Antibody Fv designs against a Marinomonas nucleotidyltransferase-like protein

The target is a nucleotidyltransferase-like protein from Marinomonas: MIEADFGLTSAELEELDNIIQSFQEIESAMIFGSRAKGTFKSGSDIDIVISGKKVDHSVVIRLSNQLNEETTFPYFFDILDLDTIKSEAMLAHIAQYGRKIGNNS

The starting Fv, with heavy (H:) and light (L:) chains each numbered sequentially, is: VH: QVQLQQSGAELVRPGASVTLSCKASGYDFNEYSIHWVKQTPVHGLEWIGTIVPSSDYIAYNQKFKGKAILTAGKSSSTAYMELRSLTSEDSAVYYCTGIQDYLAYWGQGTLVTVSA VL: DVVMTQTPLSLPVSLGDQASISCRSSQSLDDLFSVNGIHWYLQKPGQSPNLLIYKTSERFSGVPDRFSGSGSGTDFTLKISRVEAEDLGVYFCSQRVLMVLTFGGGTKLEIK

A model of the two together, with the target as the first chain:
């Protein structure tokens, strides 16, 4: 059975998790936004928030480049560092709808 | 200057409900969190729940789900907490506090006494 | 859920002493969606808690430089270099994971 979650196949989710795990700076990651709410359209971005003590702008850029330029995913990924989020409404959205990627995300 | 002004002390009977209020001023009430906290000598400070008035999301401590109901009047800049089905275990000082993850501003506290 | 454990529960001091208060989380905050680390508060008798330290080590406005905070992972410390009478009361730590807030059990700083 192929399970579509966030509009991704199980194989795609596993590949995403493996890529994120290759970044030792990343302690946890979540999908949020329209993909997590179930309101996405076929062209919707995949919004990911990452956290970790050593996560900085360079980690965000490196992960974004790998996901958007170095895979065959048909999606665009938008990567945010948790520590840069100032909006309480966005933090509430992540708490309500966000789902961890993998077991160590 | 930011202020959180709480409603006055309540003396209530077991089984009743009470609504506490927290009027905010000096900041954009709709864009920031209001947290509710219970204080007793036995348990110290316990987080009850959080509301962001511009959001439909309300976070509750599982211990207080069904006991506490959080709402907000956006135009009046007032947060509310209803405590239902009161028992002696609900006797406490209740604080509203905010306005982010670090709690720079605290109301003066509302004493609730549940007495038969 | 994250549990925050403070030690000691009571800390008797003489004025001018150095004091140190510990707050330990049941899970590493580096492994969680922790927002801005640990925050420290002082509640003086008859008052609401007052913020002292936020984001683990940042002093809030008006807080004397004798207060300092440090730590990471599971272990966090508040230090007072020279205790003064106005420092007496109950100290609490807090942390936040997304929208979930947790407090430590408190440490009473009192004159011996």
């Amino acid at each position: 059975m192929i399970e579509a979650d966030f509009g991704l196949t199980s194989a795609e989710l596993e590949e995403l998790d493996n890529i994120i795990q290759s970044f030792q700076e990343i302690e946890s990651a979540m999908i949020f936004g329209s993909r997590a709410k179930g309101t996405f359209k076929s062209g919707s971005d995949i919004d990911i928030v990452i956290s970790g003590k050593k996560v900085d702008h360079s980690v965000v850029i490196r992960l974004s480049n790998q996901l958007n330029e170095e895979t065959t995913f048909p999606y665009f990924f938008d990567i945010l560092d948790l520590d840069t989020i100032k909006s309480e409404a966005m933090l509430a959205h992540i708490a309500q709808y966000g789902r961890k990627i993998g077991n160590n995300s | 200057q930011v202020q959180l002004q709480q409603s006055g002390a309540e003396l209530v009977r077991p089984g009743a409900s009470v609504t506490l209020s927290c009027k905010a001023s000096g900041y954009d009430f709709n864009e920031y969190s209001i947290h509710w906290v219970k204080q007793t000598p036995v348990h110290g400070l316990e987080w009850i729940g959080t509301i962001v008035p511009s959001s439909d999301y309300i976070a509750y401590n599982q211990k207080f789900k069904g006991k506490a109901i959080l709402t907000a009047g956006k135009s009046s800049s007032t947060a509310y907490m209803e405590l239902r089905s009161l028992t002696s275990e609900d006797s406490a000082v209740y604080y509203c506090t905010g306005i982010q993850d670090y709690l720079a501003y605290w109301g003066q506290g509302t004493l609730v006494t549940v007495s038969a | 859920d994250v549990v925050m454990t403070q030690t000691p529960l009571s800390l008797p001091v003489s004025l001018g002493d150095q004091a140190s208060i510990s707050c330990r989380s049941s899970q590493s905050l580096d492994d969680l969606f922790s927002v801005n680390g640990i925050h420290w508060y002082l509640q003086k008798p008859g008052q609401s808690p007052n913020l002292l330290i936020y984001k683990t080590s940042e002093r809030f406005s008006g807080v004397p430089d004798r207060f300092s905070g440090s730590g990471s992972g599971t272990d966090f410390t508040l230090k007072i270099s020279r205790v003064e009478a106005e420092d007496l009361g109950v100290y609490f730590c807090s942390q936040r994971v997304l929208m979930v807030l947790t407090f430590g059990g408190g440490t009473k700083l009192e004159i011996k």

All structures and effects described here come from computational prediction, and none has been measured.

Candidate 1. For H:p.Ser33Gly + L:p.Phe33Leu, the predicted binding outlook is strongly negative. In the starting design, H:Ser33 hydrogen-bonds to target Glu88, while L:Phe33 lies against a largely hydrophobic target patch that includes Ala29, Met30, Val49 and Leu82. Glycine removes the hydroxyl, and leucine offers less surface than the ring. Either loss could matter, but the candidate cannot be placed reliably on the target. The starting Fv remains the working design.

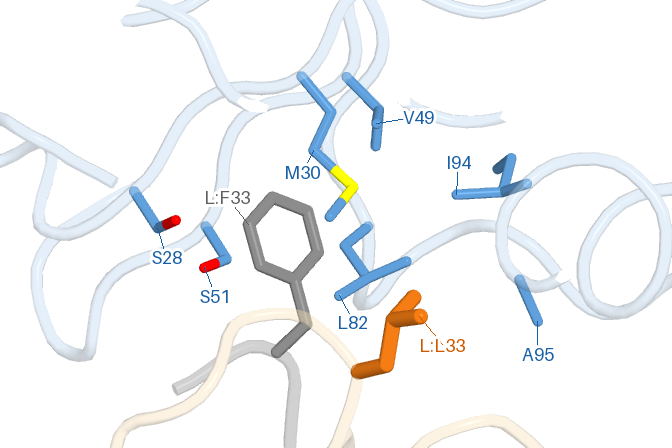
L:p.Phe33Leu is shown with the old side chain in gray, the new one in orange, and target residues including Met30, Val49 and Leu82 in blue. Each close-up shows one of several predicted models, with close polar atoms joined by dashes; the text goes by what most predictions agree on, which may be fewer bonds.

Candidate 2. In the prediction, L:p.Asp30His + L:p.Asp31Lys appears to boost binding. L:Asp30 rests against target Lys53, whereas histidine also reaches Glu27 and Gly52 and makes backbone hydrogen bonds to Ser28 and Ser51. L:Lys31 gives up the aspartate's backbone bond to target Ser28 and only grazes the surface, but a negative charge beside target Glu27 is gone. Both the broader contact and the relief of repulsion may contribute. The pair enters the working design.

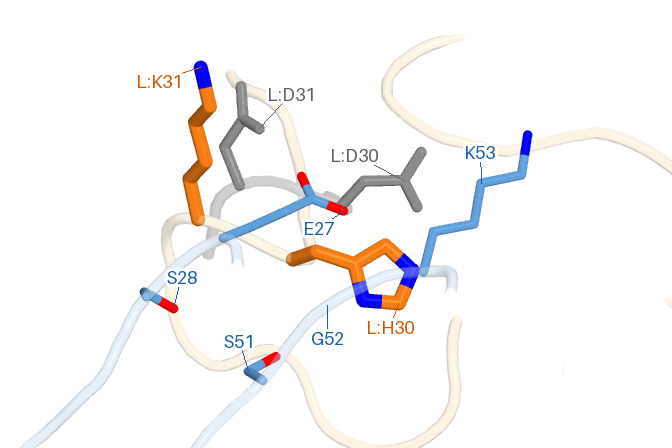
L:p.Asp30His + L:p.Asp31Lys is shown beside target Glu27, Ser28, Ser51, Gly52 and Lys53.

Candidate 3. Once H:p.Gln100Arg + L:p.Arg96Val is made, the modelled interaction is undermined. L:Arg96 forms a salt bridge with target Glu88, and the short, uncharged valine keeps no lasting contact. The new H:Arg100 only brushes target Lys86 and Glu88, so it seems a poor substitute for that charge pairing. The lost bridge is the likeliest cause, and neither change is kept.

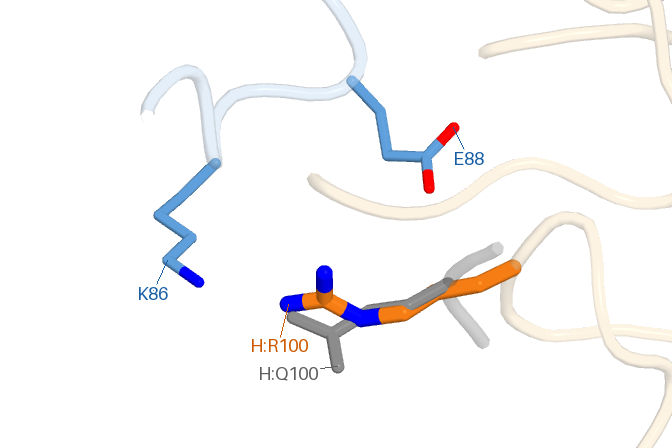
H:p.Gln100Arg is shown with target Lys86 and Glu88.

Candidate 4. Under H:p.Ser55Ala + L:p.Leu32Ile, predicted binding is better. H:Ala55 sits against target Ala89 as the serine does, and a methyl group may suit that nonpolar neighbour better. Neither L:Leu32 nor L:Ile32 holds a stable contact with the target. Nearby, however, L:His30 gains hydrogen bonds to target Ser51 and the Gly52 backbone while L:Phe33 leaves Ser51, which suggests that the loop resettles. Both changes carry forward.

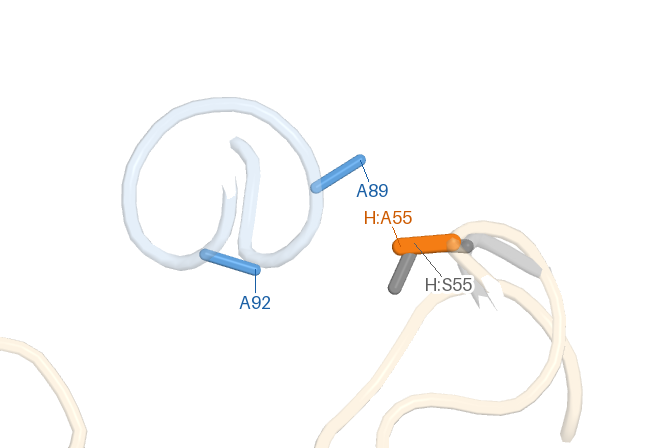
H:p.Ser55Ala is shown next to target Ala89 and Ala92.

Candidate 5. Engineered into the working design, H:p.Ala55Gln + L:p.Met99Asn is expected to loosen binding greatly. L:Met99 covers Leu91, Ala92 and Ala95 on a target helix, and H:Ala55 meets target Ala89. Both changes bring polar amides to this nonpolar surface, one shortening a side chain and the other lengthening one. That mismatch is a plausible cause, though no dependable complex emerges to confirm it. The pair is dropped.

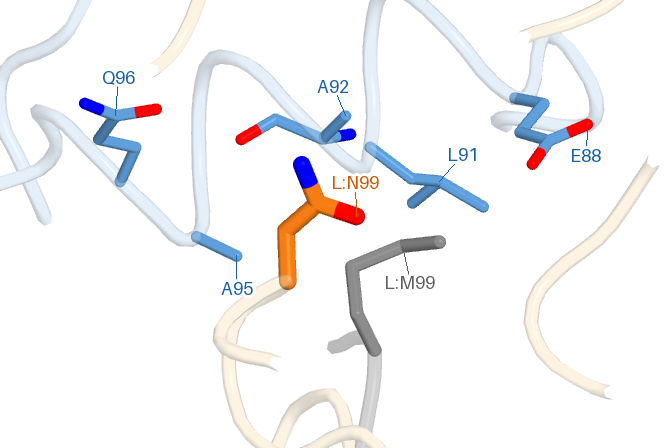
L:p.Met99Asn is shown facing target Leu91, Ala92 and Ala95.

Candidate 6. For H:p.Glu31Ser + L:p.Val35Ala, the computed binding outlook is about neutral. H:Glu31 has only marginal contact with target Glu88, as does the serine, which may explain why removing its charge brings no evident benefit. L:Ala35 still touches target Leu82. Elsewhere, H:Gln100 gains packing against target Glu88, while L:Asn36 and L:Leu98 lose theirs against target Asp83 and Ile94, respectively. The working design stays as it is.

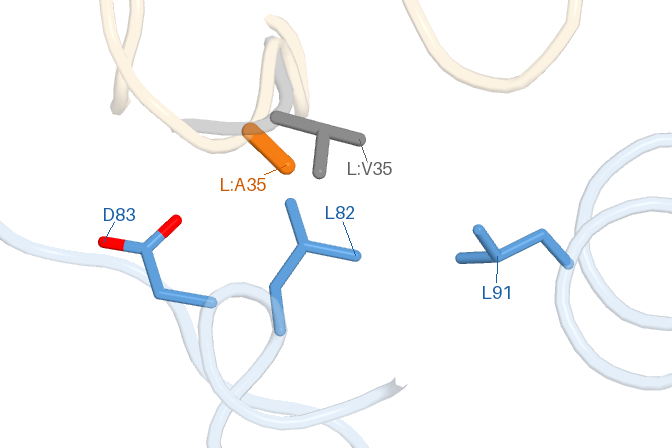
L:p.Val35Ala is shown with target Leu82, Asp83 and Leu91.

Candidate 7. In the prediction, L:p.His30Tyr + L:p.Met99Trp appears to compromise binding severely. L:His30 is hydrogen-bonded to target Ser28, Ser51 and Gly52, and the flexible L:Met99 fits against the target helix. Larger, rigid aromatic groups may crowd either site, and tyrosine cannot copy histidine's bonding geometry. The candidate's position is too uncertain to show its new contacts, and it is set aside.

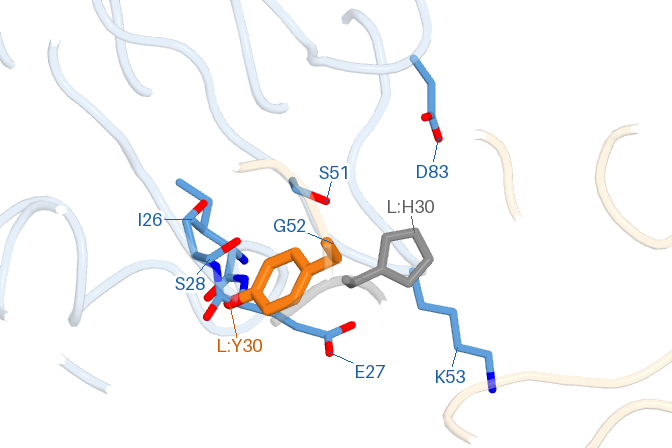
L:p.His30Tyr is laid onto the earlier design's pose, near target Glu27, Ser28, Ser51, Gly52 and Lys53.

Candidate 8. Once H:p.Tyr57Met + L:p.Phe33Leu is made, the predicted interaction is badly undermined. H:Tyr57 leans on target Ala92 and Gln96, and L:Phe33 spans target Ser28, Ala29, Met30, Leu82 and Lys100. With both rings gone, no trustworthy arrangement is found. Leucine at L:33 also features in candidate 1, which casts suspicion on it without isolating its effect. Neither change is retained.

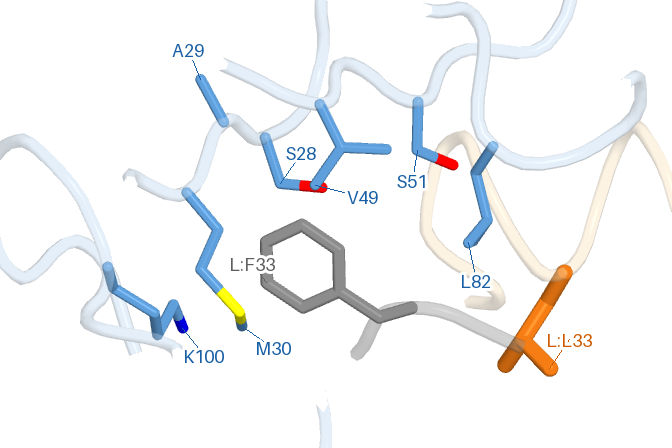
L:p.Phe33Leu is overlaid on the earlier design's pose, among target Ser28, Ala29, Met30, Leu82 and Lys100.

Candidate 9. Under H:p.Ser54Tyr + H:p.Tyr57Val, modelled binding is far worse. H:Ser54 just skims target Ala89, and a tyrosine there may lack room. Valine at H:57 is probably too short to replace the ring against target Ala92 and Gln96. Both readings rest on the old contacts, since the new complex is poorly defined. The working design is unchanged.

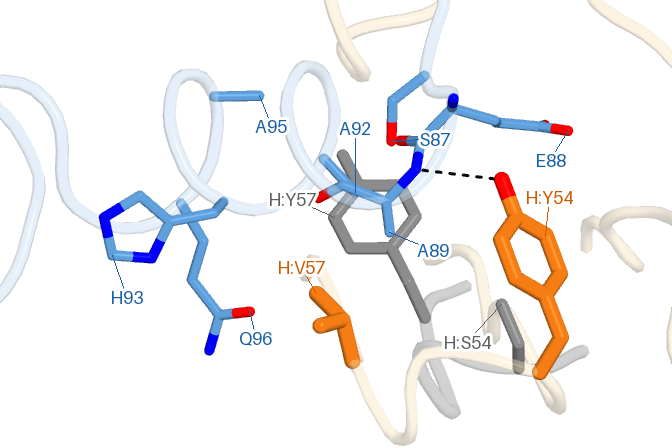
H:p.Ser54Tyr + H:p.Tyr57Val is shown along the target surface that includes Ala89, Ala92 and Gln96.

Candidate 10. Built into the working design, H:p.Tyr57Phe + H:p.Ile99Leu is predicted to tighten binding. H:Phe57 keeps a ring on target Ala92 and lets go of Gln96, so the hydroxyl looks dispensable. H:Leu99, like the isoleucine, hardly meets target Glu88, but H:Ser33 and H:Gln100 now both pack against that glutamate. The gain could come from the less polar ring, a closer fit around Glu88, or both. The pair is adopted.

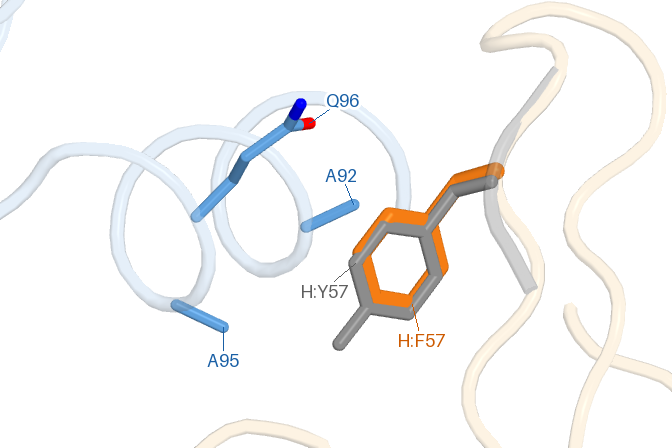
H:p.Tyr57Phe is shown with target Ala92, Ala95 and Gln96.

Candidate 11. For H:p.Ser33Thr + L:p.Lys31Leu, the predicted binding outlook is sharply negative. H:Thr33 preserves the hydrogen bond and packing with target Glu88, and L:Leu31 makes fuller contact with target Glu27 than lysine does. These local contacts do not explain so large a fall. Possible causes are the loss of positive charge near Glu27 and of a hydrogen bond from H:Gln100 to the target's Lys86 backbone. Both changes are discarded.

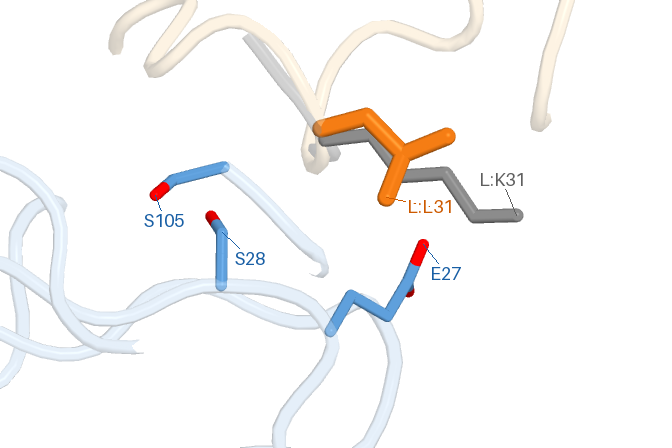
L:p.Lys31Leu is shown near target Glu27, Ser28 and Ser105.

Candidate 12. As modelled, H:p.Ser33Arg + L:p.Lys31His appears to compromise binding heavily. Arginine could in principle pair with target Glu88, but the small H:Ser33 already touches it, so there may be no space for a long side chain. Histidine at L:31 would also carry less positive charge than lysine near target Glu27. No convincing placement is available to test either idea, and the working design stands.

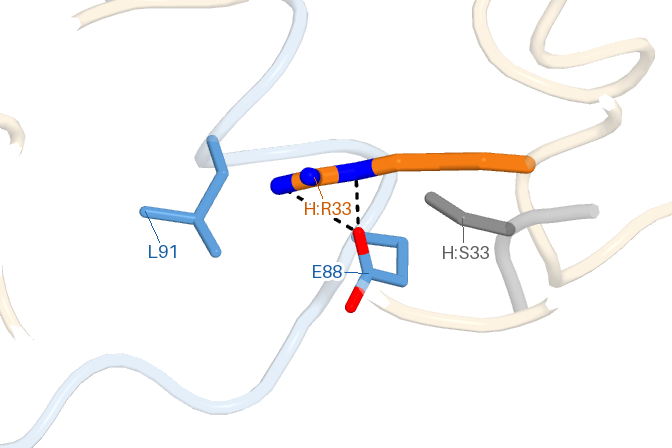
H:p.Ser33Arg is shown with target Glu88 and Leu91.

Candidate 13. Once L:p.His30Lys + L:p.Lys31Asp is made, the computed interaction is greatly weakened. L:Lys30 retains the packing and the backbone bonds to target Ser28 and Ser51, and adds a salt bridge to Asp83, but loses histidine's further hydrogen bonds to Ser51 and Gly52. L:Asp31 regains its backbone bond to target Ser28 while again putting a negative charge beside Glu27. H:Gln100 also releases target Lys86. The new bridge apparently cannot offset these costs, and the pair is not kept.

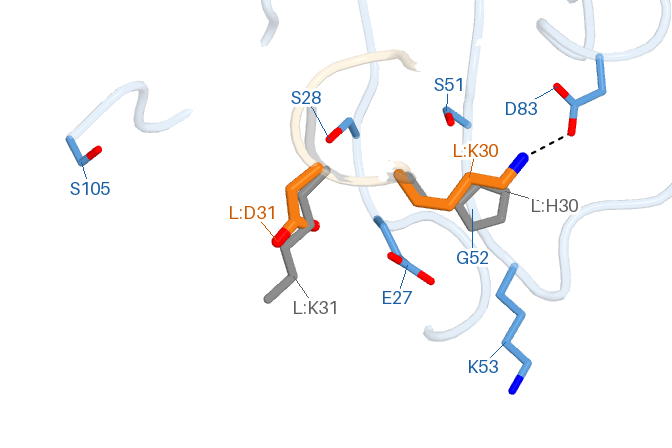
L:p.His30Lys + L:p.Lys31Asp is shown among target Glu27, Ser28, Ser51, Gly52 and Asp83.

Candidate 14. Under H:p.Gln100Lys + L:p.Ser34Ile, expected binding is much worse. H:Lys100 stays against target Glu88 but forms no salt bridge and lacks glutamine's bond to the Lys86 backbone. L:Ile34, like the serine, scarcely reaches target Leu82 and Asp83. In the same loop, though, L:His30 loses hydrogen bonds to target Ser28, Ser51 and Gly52, so the branched residue may disturb the loop's shape. Neither change carries forward.

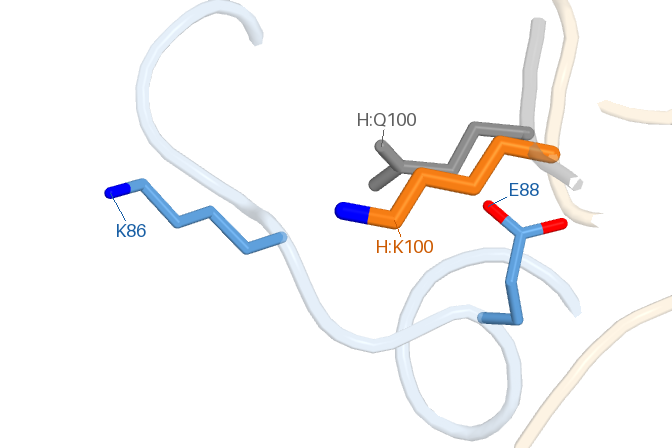
H:p.Gln100Lys is shown beside target Lys86 and Glu88.

Candidate 15. Introduced into the working design, H:p.Ser33Gly + L:p.Lys31Leu is predicted to loosen binding drastically. Glycine gives up the serine's hydrogen bond and packing with target Glu88, although H:Gln100 picks up a bond to that residue. L:Leu31 presses on target Glu27 and makes a backbone bond to Lys100, while framework L:Ser72 loses its bond to target Lys53. The missing hydroxyl and the missing positive charge are both plausible causes. The pair is rejected.

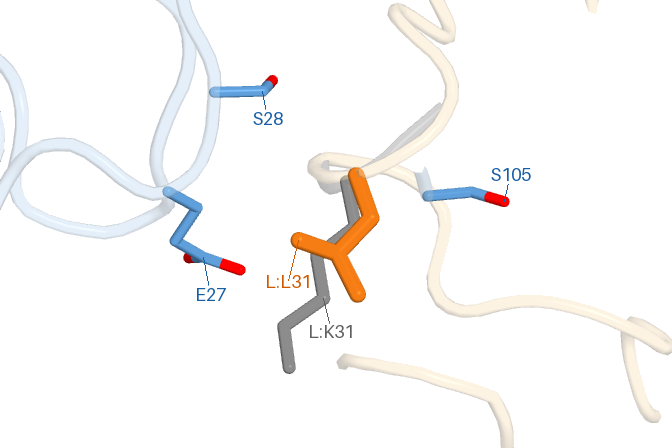
L:p.Lys31Leu is shown with target Glu27, Ser28 and Ser105.

The best design overall is candidate 10, which is predicted to bind far better than the starting Fv and has a confidently modelled interface. It carries H:p.Ser55Ala + H:p.Tyr57Phe + H:p.Ile99Leu + L:p.Asp30His + L:p.Asp31Lys + L:p.Leu32Ile.

Its sequence is: VH: QVQLQQSGAELVRPGASVTLSCKASGYDFNEYSIHWVKQTPVHGLEWIGTIVPSADFIAYNQKFKGKAILTAGKSSSTAYMELRSLTSEDSAVYYCTGLQDYLAYWGQGTLVTVSA VL: DVVMTQTPLSLPVSLGDQASISCRSSQSLHKIFSVNGIHWYLQKPGQSPNLLIYKTSERFSGVPDRFSGSGSGTDFTLKISRVEAEDLGVYFCSQRVLMVLTFGGGTKLEIK

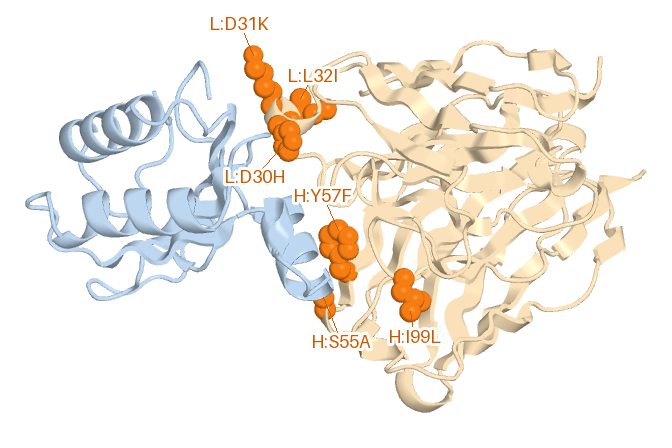
The whole final complex is shown with the target in pale blue, the binder in pale orange, and side chains that differ from the start as orange spheres.

Because the changes come in pairs, preferences at single positions are inferences. Around target Glu88, the predictions favor a salt bridge from L:Arg96, a small hydrogen-bonding serine at H:33, and H:Gln100, which also holds the target's Lys86 backbone. Along the target helix from Ala89 to Ala95, they favor nonpolar side chains: a compact H:Ala55, an aromatic H:Phe57, and the more pliable L:Leu98 and L:Met99.

In the first light-chain loop, they favor histidine at L:30 for hydrogen bonds to target Ser51 and Gly52, lysine at L:31 near target Glu27, and phenylalanine at L:33 over target Met30 and Leu82.

They argue against an acidic residue beside target Glu27, polar amides on the nonpolar helix face, and removing the rings at H:57 and L:33. Added bulk at H:33, L:30 or L:99 also accompanies poor predictions, as does a new positive charge at H:33 or H:100, despite the nearby target Glu88.